Antibody variants against a Listeria AraC family transcriptional regulator

Target sequence: MQRKVEEINRLVRDGRLWFDFDISSFNGHELEIIGGIDLSYFYEIEIKFSNVCFLSGYTSLHIDTSKDFLFAHKDSYETSRMNLPKVRDNSCVFEFKTDDIDDLPFIVMAEQIEYKYERVNL

Starting antibody Fv: VH: QVQLQESGAGLVKPSETLSLTCGVAGGSISTYIWSWIRQPPGKGLEWIGEIIPSGSTNYNPSLKSRVTISVDTSKSQFSLKLSSVTAADTAVYYCARYQSGIGLSSKFDYWGQGTLVTVSS VL: DIQMTQSPSILSASVGDRVTITCRASQSIRNDLAWYQQKPGKAPTLVIYDASNLASGVPSRFSGTESGTEFTLTISSLQPDDFATYYCQQTYSSPLTFGQGTKLEIK

Co-folded model of the target and the binder:
């Protein structure tokens, strides 16, 4: 979903912060990721993917959220040109652009994306 | 229970600026996405644009050059300005709350009563 | 921009009838579709969200389904309070767009 990706980028873009993102749960089909400036104490966003069929990348992410970091790719031409997996029917390829050592993106292919923007103490 | 109420001048001259304010009661303005939607008399609904608590806006491209939406969280209000109006801008203007999130689907769950703004000499 | 096309534009029916209203998206929008009811002189009110989920306080005679890019609002046994104009709306991408409306009238 393009609009939910846009909302996530807009909500976390305070212009001054980097977020860490960690996988909080994955049951083979639903993936939950939490994000915030200090995940030892709280998170500020929870992102949920449904009907996940492909997952690639490091399990802990450090991301510059002062600019767009999350992207949705539905066009097979665009995903092929970026060396990303082919888009399945009813799915999108979601890309987290990372600032990790080898610049390896975190990739999720899923049918839906949801989020909750709320500080939650851990 | 959240309540939204539009206010502002109901008559605006051509080429001038339409200005409306939405007051939000019974809930926090700082969490949701807040929208303006209009409906010309006897016609359908058109999304004008939105604002989030940080002040970030997103506008309908068809209106983007003329639209400004702002928020004042201390007053629990957000506002619409539409410049250079013509008779085509005559409509009932609604403010609405847009809810999105996990377990909370994307929808306009609360609407103001609407206010008619007429553009006429 | 995603165009939402509703049919029919006007639907005449009697109390007790089963009615269906259709909305077609110009491209895939997943289940990112809402239905609103609007009575004359009033603001729209939410009926269905995520294509098939009933909004709080809405009678169970309302239901929504999806098939590809087509979405259907069904009222299983029409009541006098159900005569109104119905709008679909996609929440998949900006700009948010509405169908042109279906006016449900008493026969």
């Amino acid at each position: 979903m393009q609009r939910k990706v846009e909302e996530i980028n807009r909500l976390v873009r305070d212009g001054r912060l980097w977020f860490d993102f960690d996988i909080s749960s994955f049951n083979g089909h639903e993936l939950e990721i939490i994000g915030g400036i200090d995940l030892s104490y709280f998170y500020e966003i929870e992102i949920k993917f449904s009907n996940v069929c492909f997952l690639s990348g490091y399990t802990s992410l450090h991301i510059d959220t002062s600019k767009d970091f999350l992207f949705a790719h539905k066009d097979s031409y665009e995903t092929s040109r970026m060396n990303l997996p082919k888009v399945r029917d009813n799915s999108c390829v979601f890309e987290f652009k990372t600032d990790d050592i080898d610049d390896l993106p975190f990739i999720v292919m899923a049918e839906q994306i949801e989020y909750k923007y709320e500080r939650v103490n851990l | 229970q959240v309540q939204l109420q539009e206010s502002g001048a109901g008559l605006v001259k051509p080429s001038e600026t339409l200005s409306l304010t939405c007051g939000v009661a019974g809930g926090s303005i700082s969490t949701y996405i807040w929208s303006w939607i209009r409906q010309p008399p006897g016609k359908g609904l058109e999304w004008i644009g939105e604002i989030i608590p940080s002040g970030s806006t997103n506008y309908n491209p068809s209106l983007k050059s003329r639209v400004t939406i702002s928020v004042d969280t201390s007053k629990s209000q957000f506002s619409l300005k539409l410049s250079s109006v013509t008779a085509a801008d005559t409509a009932v203007y609604y403010c609405a709350r847009y809810q999105s999130g996990i377990g909370l689907s994307s929808k306009f769950d609360y609407w103001g009563q609407g206010t008619l703004v007429t553009v006429s000499s | 921009d995603i165009q939402m096309t509703q049919s029919p534009s006007i639907l005449s029916a009697s109390v007790g009838d089963r009615v269906t209203i259709t909305c077609r998206a110009s491209q895939s929008i997943r289940n990112d579709l809402a239905w609103y009811q609007q009575k004359p002189g009033k603001a729209p009110t939410l009926v269905i969200y995520d294509a098939s989920n009933l909004a709080s306080g809405v009678p169970s005679r309302f239901s929504g389904t999806e098939s590809g890019t087509e979405f259907t609002l069904t009222i299983s046994s029409l009541q006098p309070d159900d005569f109104a104009t119905y709008y679909c709306q996609q929440t998949y991408s900006s700009p948010l767009t509405f169908g042109q409306g279906t006016k449900l009238e008493i026969k």

The site on this regulator includes a helix bearing Arg3, Lys4, Glu7, Arg10 and Leu11, and a strand surface around Glu114 to Tyr117. Heavy-chain loops meet the helix, CDR-H3 also reaches the strands, and the light chain covers the N-terminus. Binder residues are prefixed H: (heavy) or L: (light), target residues have no prefix, and numbering is sequential along each chain.

All structures and outcomes here are computed predictions, not measurements. Each step mutates the incumbent, the best design so far, and is compared with it.

Step 1. The H:Gly101Arg and L:Asn31Gln mutations seem to hurt predicted binding badly. In the starting design, H:Gly101 grazes Glu114 and Tyr115, and L:Asn31 hydrogen-bonds to Gln112. The variant cannot be placed reliably on the target. Arginine may crowd a spot where glycine fits, or the longer glutamine may misplace its amide, but the pair does not separate these possibilities. Neither is kept.

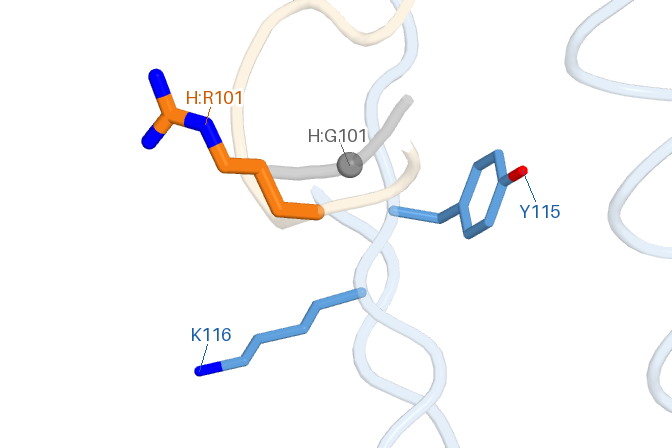
H:Gly101Arg beside Tyr115 and Lys116, with the old side chain in gray, the new one in orange and target residues in blue. Here and below, any dashes link polar atoms that lie close in one sampled model; a bond that most other predictions lack is treated as absent in the text.

Step 2. If H:Glu50Leu and H:Tyr98Phe are tested together, they should come out far behind the incumbent. H:Glu50 forms salt bridges with Arg3 and Arg10, while H:Tyr98 rests against Arg3 and hydrogen-bonds to it. No dependable complex emerges for the variant. Removing both the carboxylate and the hydroxyl plausibly leaves these arginines short of polar partners, and the incumbent stays.

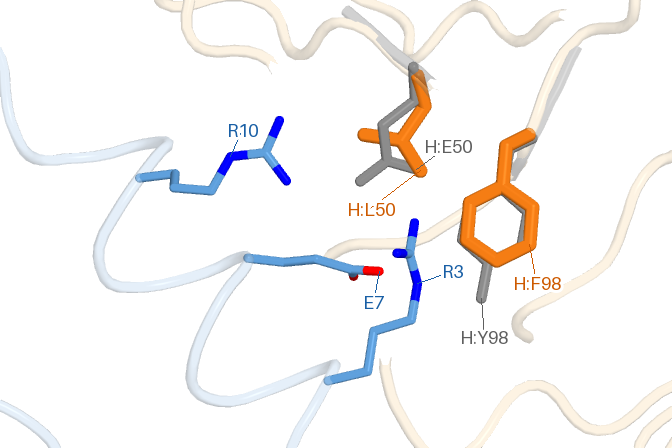
H:Glu50Leu and H:Tyr98Phe, overlaid on the earlier pose, with Arg3, Glu7 and Arg10.

Step 3. Given H:Ile33Asp, the model expects greatly diminished binding. This CDR-H1 isoleucine lies against Glu7, so aspartate would replace a nonpolar contact with a negative charge beside another. Repulsion is a reasonable inference, although there is no trustworthy variant structure to check it against. Isoleucine is retained.

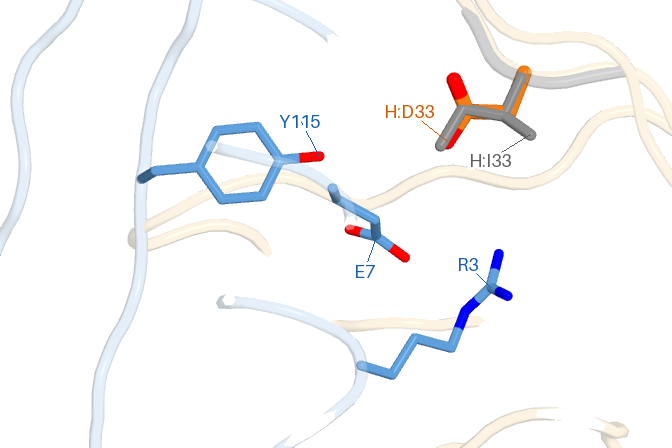
H:Ile33Asp, overlaid on the earlier pose, with Arg3, Glu7 and Tyr115.

Step 4. The H:Ile52Leu mutation seems to help predicted binding, and the variant becomes the incumbent. Isoleucine at this CDR-H2 position touches Arg10 and Leu11; leucine keeps both and also reaches Glu7. Nearby, H:Pro53 settles against Leu11 and Tyr117, and H:Ser54 against Leu11. Moving the side-chain branch away from the backbone may let the loop fit more closely. That apparently outweighs losing the H:Glu50 salt bridge to Arg10 and the hydrogen bonds from H:Ser56 to Arg10 and H:Tyr98 to Arg3.

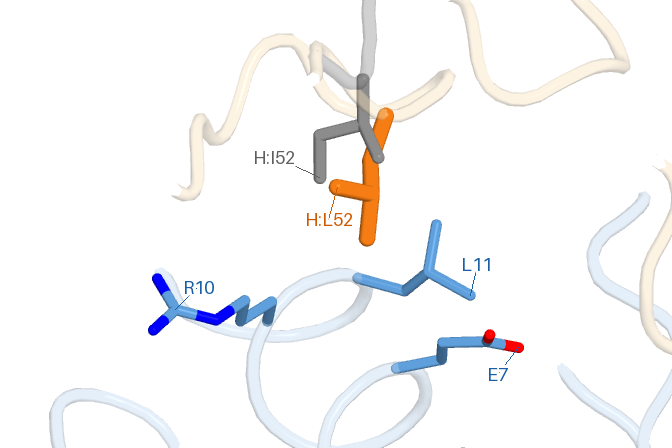
H:Ile52Leu with Glu7, Arg10 and Leu11.

Step 5. If tested, H:Asn58Asp with H:Ser100Asn should finish about level with the incumbent. H:Asn58 touches and hydrogen-bonds to Arg10, whereas aspartate forms a salt bridge with it. H:Asn100 trades serine's hydrogen bonds to Lys4 and Glu7 for a hydrogen bond and packing with Tyr115. Arg10 regains its bonds to H:Glu50 and H:Ser56 but loses its bond to the H:Thr57 backbone, and H:Leu52 leaves Glu7. The exchanges appear to cancel, and neither mutation is carried forward.

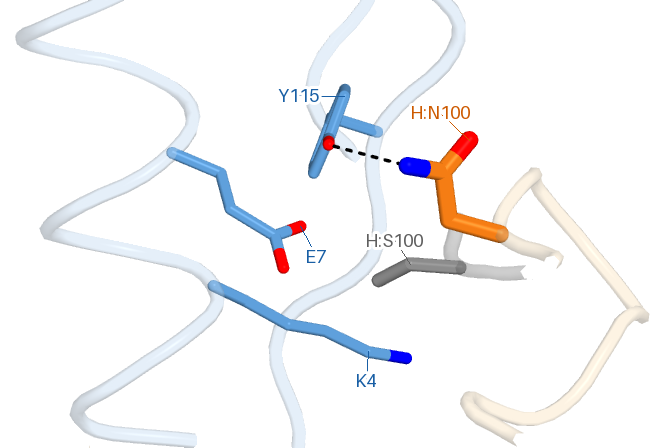
H:Ser100Asn with Lys4, Glu7 and Tyr115.

Step 6. With H:Leu52Asn and H:Ser56Arg, the model expects much weaker binding. H:Leu52 lies across Glu7, Arg10 and Leu11, and H:Ser56 leans on Arg10. The variant's placement is uncertain, but asparagine would give up hydrophobic surface and arginine would bring positive charge near Arg10. Either could explain the drop, and both are discarded.

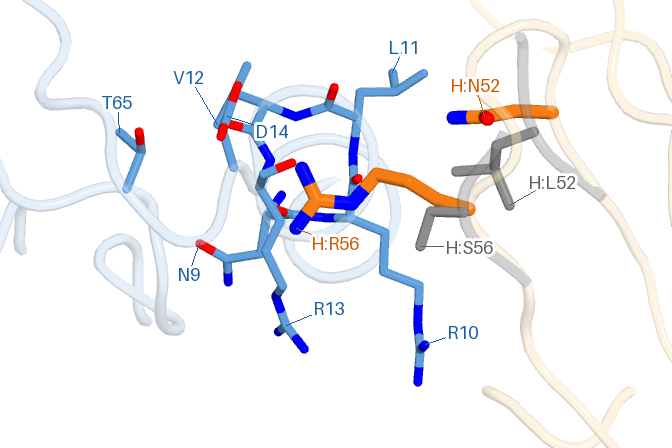
H:Leu52Asn and H:Ser56Arg, overlaid on the earlier pose, near Arg10, Leu11, Arg13 and Asp14.

Step 7. The H:Ser100Gln and H:Gly101Phe pair seems to do severe harm in the prediction. H:Ser100 hydrogen-bonds to Lys4 and Glu7, while H:Gly101 only brushes Lys4 and Tyr115. The model finds no convincing arrangement for the variant. This stretch of CDR-H3, between helix and strand, may lack room for the combined bulk. The incumbent stands.

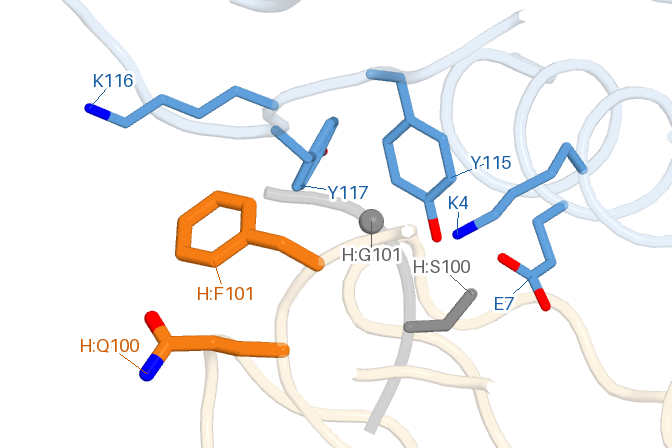
H:Ser100Gln and H:Gly101Phe, overlaid on the earlier pose, near Lys4, Glu7 and Tyr115 to Tyr117.

Step 8. A test of H:Gly103Ile with L:Tyr92Ala should leave the variant far behind the incumbent. The H:Gly103 backbone hydrogen-bonds to Glu114. L:Tyr92, in CDR-L3, contacts Gln2, hydrogen-bonds to Lys74 and pairs backbone to backbone with Arg3. Isoleucine could strain the heavy-chain loop, and alanine removes the ring and hydroxyl, but without a reliable structure the cause stays open. Neither is kept.

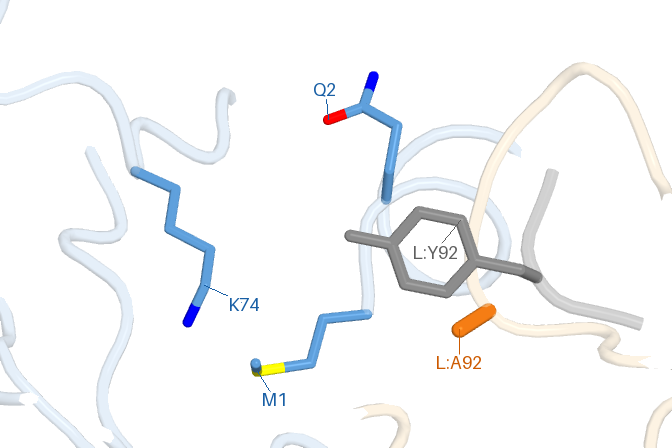
L:Tyr92Ala with Met1, Gln2 and Lys74.

Step 9. Given L:Asp32Glu, the model expects sharply diminished binding, so the incumbent is unchanged. This CDR-L1 aspartate makes only glancing contact with Met1, and glutamate keeps the charge while adding a methylene. The variant has no well-defined position on the target, and the contacts do not explain so large a loss.

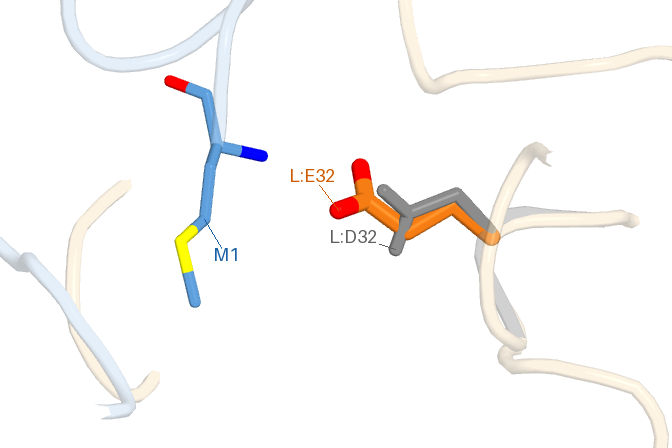
L:Asp32Glu, overlaid on the earlier pose, with Met1.

Step 10. The H:Asn58Leu and H:Ser100His mutations seem to do little to predicted binding. Leucine still lies against Arg10 but cannot make asparagine's hydrogen bond. Histidine gives up serine's bonds to Lys4 and Glu7 and rests on Tyr115 and Tyr117. Polar links from H:Glu50, H:Ser56 and H:Tyr98 to the target's arginines return, while some CDR-H2 packing gained in step 4 disappears. It looks like an even trade, and the incumbent stays.

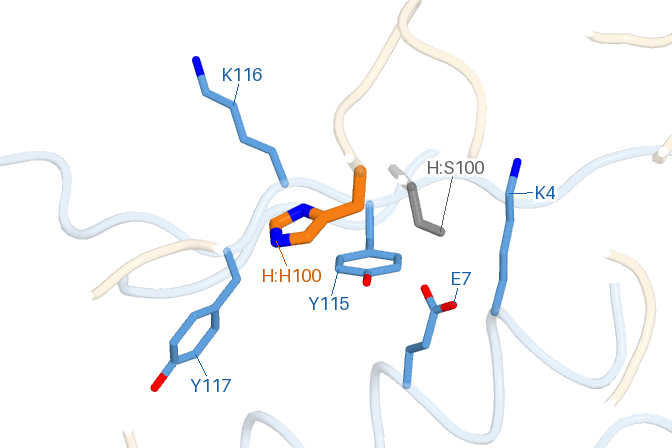
H:Ser100His with Lys4, Glu7 and Tyr115 to Tyr117.

Step 11. If H:Ser54Asn is tested, it should come out roughly level with the incumbent. Serine already touches Leu11 and Tyr117 and hydrogen-bonds to the Arg10 backbone. Asparagine preserves these contacts and adds a bond to the Leu11 backbone. However, H:Leu52 loses Glu7 and H:Asn58 loses Arg10, which may offset the gain. The variant is not adopted.

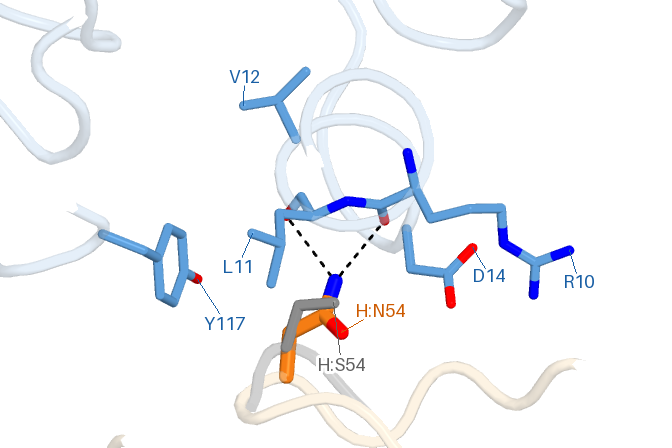
H:Ser54Asn with Arg10, Leu11, Val12, Asp14 and Tyr117.

Step 12. Given H:Ser54Asn with H:Ser106Asp, the model expects greatly improved binding, and both enter the incumbent. H:Asn54 makes the same contacts as in step 11. In CDR-H3, H:Ser106 scarcely reaches Lys4, but aspartate forms a salt bridge with it. H:Tyr98 also regains its bond to Arg3. Since H:Ser54Asn alone changes little, the gain points to H:Asp106, by itself or in concert with H:Asn54. Pairing with Lys4 apparently outweighs having both H:Asp106 and H:Glu50 near the like-charged Glu7.

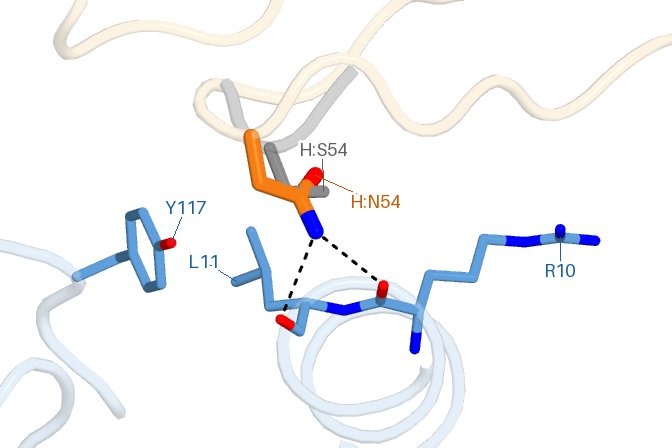
H:Ser54Asn with Arg10, Leu11 and Tyr117.

Step 13. The H:Ser100Asp and H:Gly103Asn pair seems to hurt predicted binding and is dropped. Aspartate turns serine's hydrogen bond with Lys4 into a salt bridge. Asparagine keeps glycine's backbone bond to Glu114 and adds a hydrogen bond to Lys48. These local gains do not explain the decline. Possible costs include the loss of the H:Tyr98 bond to Arg3, the burial of another carboxylate, and reduced backbone freedom without glycine.

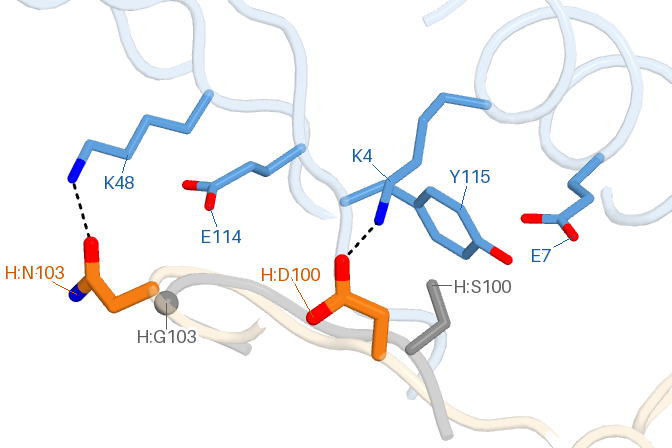
H:Ser100Asp and H:Gly103Asn with Lys4, Glu7, Lys48, Glu114 and Tyr115.

Step 14. If tested together, H:Ser100Asn and L:Asp32Glu should come out ahead of the incumbent, and both are carried forward. H:Asn100 hydrogen-bonds to Tyr115 where serine bonds to Lys4. The longer L:Glu32 turns a marginal touch on Met1 into packing and a hydrogen bond to its backbone. L:Tyr92 gains a bond to Lys74 and H:Asp106 is no longer close to Glu7, though H:Tyr98 loses its bond to Arg3. Compare steps 5 and 9, where neither mutation brings a gain: context evidently matters. Perhaps H:Asp106, by holding Lys4, frees H:Asn100 to face Tyr115, but neither mutation can take sole credit.

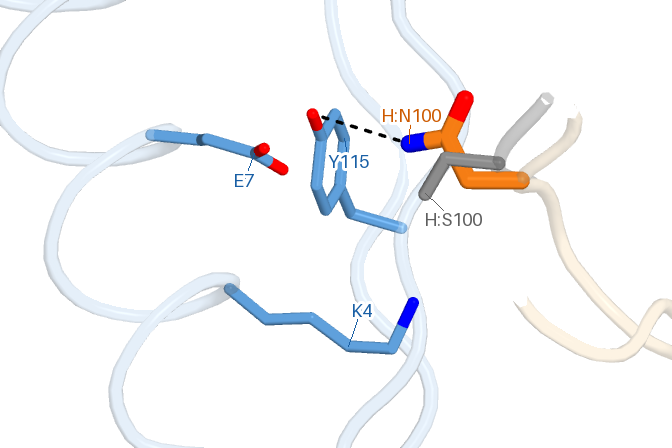
H:Ser100Asn with Lys4, Glu7 and Tyr115.

Step 15. With H:Gly101Lys, the model expects greatly diminished binding, and glycine stays. Glycine skims Glu114 and Tyr115, while lysine only skims Tyr115 and finds no salt bridge. Elsewhere, H:Asp106 replaces H:Glu50 as the acid near Glu7. These modest shifts hardly account for the loss. Taken with steps 1 and 7, this single mutation suggests that the loop needs glycine's small size or unusual backbone angles here.

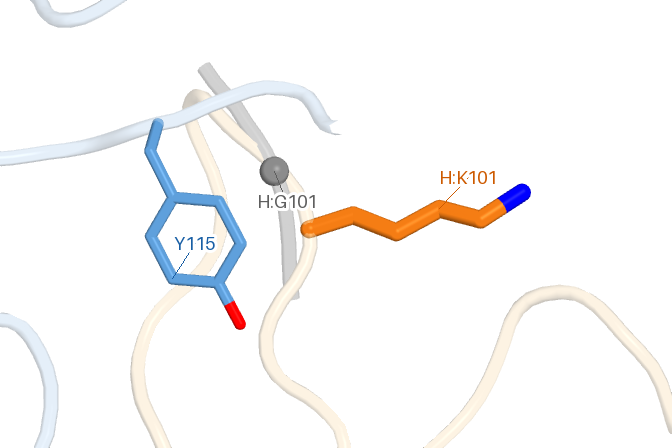
H:Gly101Lys with Tyr115.

Step 16. The H:Ile102Val and L:Tyr92Val mutations seem to damage predicted binding heavily. H:Ile102 spans Glu46, Lys48, Glu114, Tyr115 and Lys116, and the shorter valine misses Lys116. L:Val92 keeps the backbone bond to Arg3 but loses tyrosine's contacts with Met1, Gln2 and Lys74. L:Glu32 also lets go of Met1, and L:Arg30 of the Asn90 backbone. The light chain's hold on the N-terminus appears to loosen, although either mutation could contribute to the loss. Neither is kept.

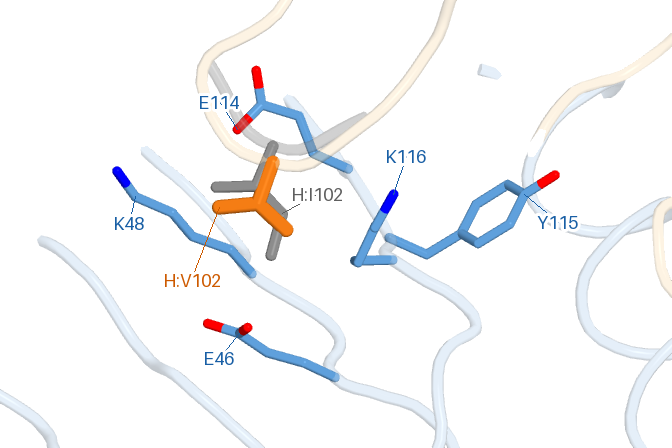
H:Ile102Val with Glu46, Lys48 and Glu114 to Lys116.

The best design is the incumbent from step 14, carrying H:Ile52Leu, H:Ser54Asn, H:Ser100Asn, H:Ser106Asp and L:Asp32Glu. It is predicted to bind far better than the start, and its interface is modelled with confidence.

Final sequence: VH: QVQLQESGAGLVKPSETLSLTCGVAGGSISTYIWSWIRQPPGKGLEWIGEILPNGSTNYNPSLKSRVTISVDTSKSQFSLKLSSVTAADTAVYYCARYQNGIGLSDKFDYWGQGTLVTVSS VL: DIQMTQSPSILSASVGDRVTITCRASQSIRNELAWYQQKPGKAPTLVIYDASNLASGVPSRFSGTESGTEFTLTISSLQPDDFATYYCQQTYSSPLTFGQGTKLEIK

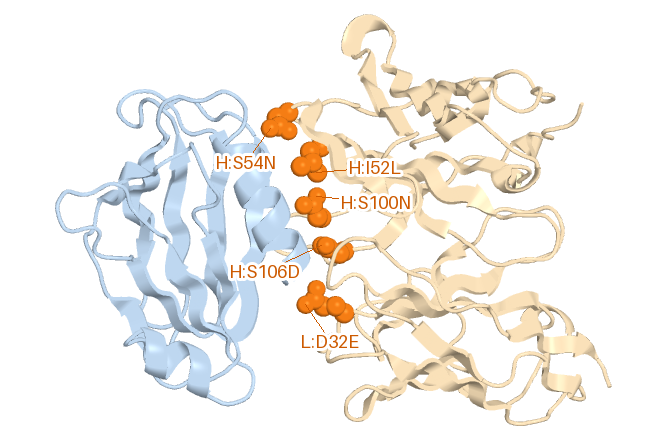
The whole final complex, with the target in pale blue, the binder in pale orange and side chains that differ from the start as orange spheres.

Along the target's helix, the predictions favor acidic and polar partners for the basic residues: H:Glu50 for Arg3, H:Asp106 for Lys4 and H:Asn58 for Arg10, with H:Tyr98 lying against Arg3. Beside these, they favor hydrophobic H:Leu52 across Glu7, Arg10 and Leu11, and serine or asparagine at H:54 to reach the target's backbone.

On the strands, they favor the broad nonpolar contact of H:Ile102, flanked by glycines at H:101 and H:103. At the N-terminus, they favor the ring and hydroxyl of L:Tyr92, with L:Glu32 on Met1 when accompanied by H:Asn100 and the other retained mutations. Support for H:Glu50, H:Tyr98, H:Ile102, H:Gly103 and L:Tyr92 comes from paired mutations, so their individual importance is less certain, and H:58 appears to tolerate alternatives.

The predictions argue against an acid at H:33 beside Glu7, large side chains at H:101, stripping the polar groups around Arg3, and shrinking H:Ile102 and L:Tyr92 together. An added hydrogen bond or salt bridge is not enough by itself, so judge each alongside what its neighbors lose.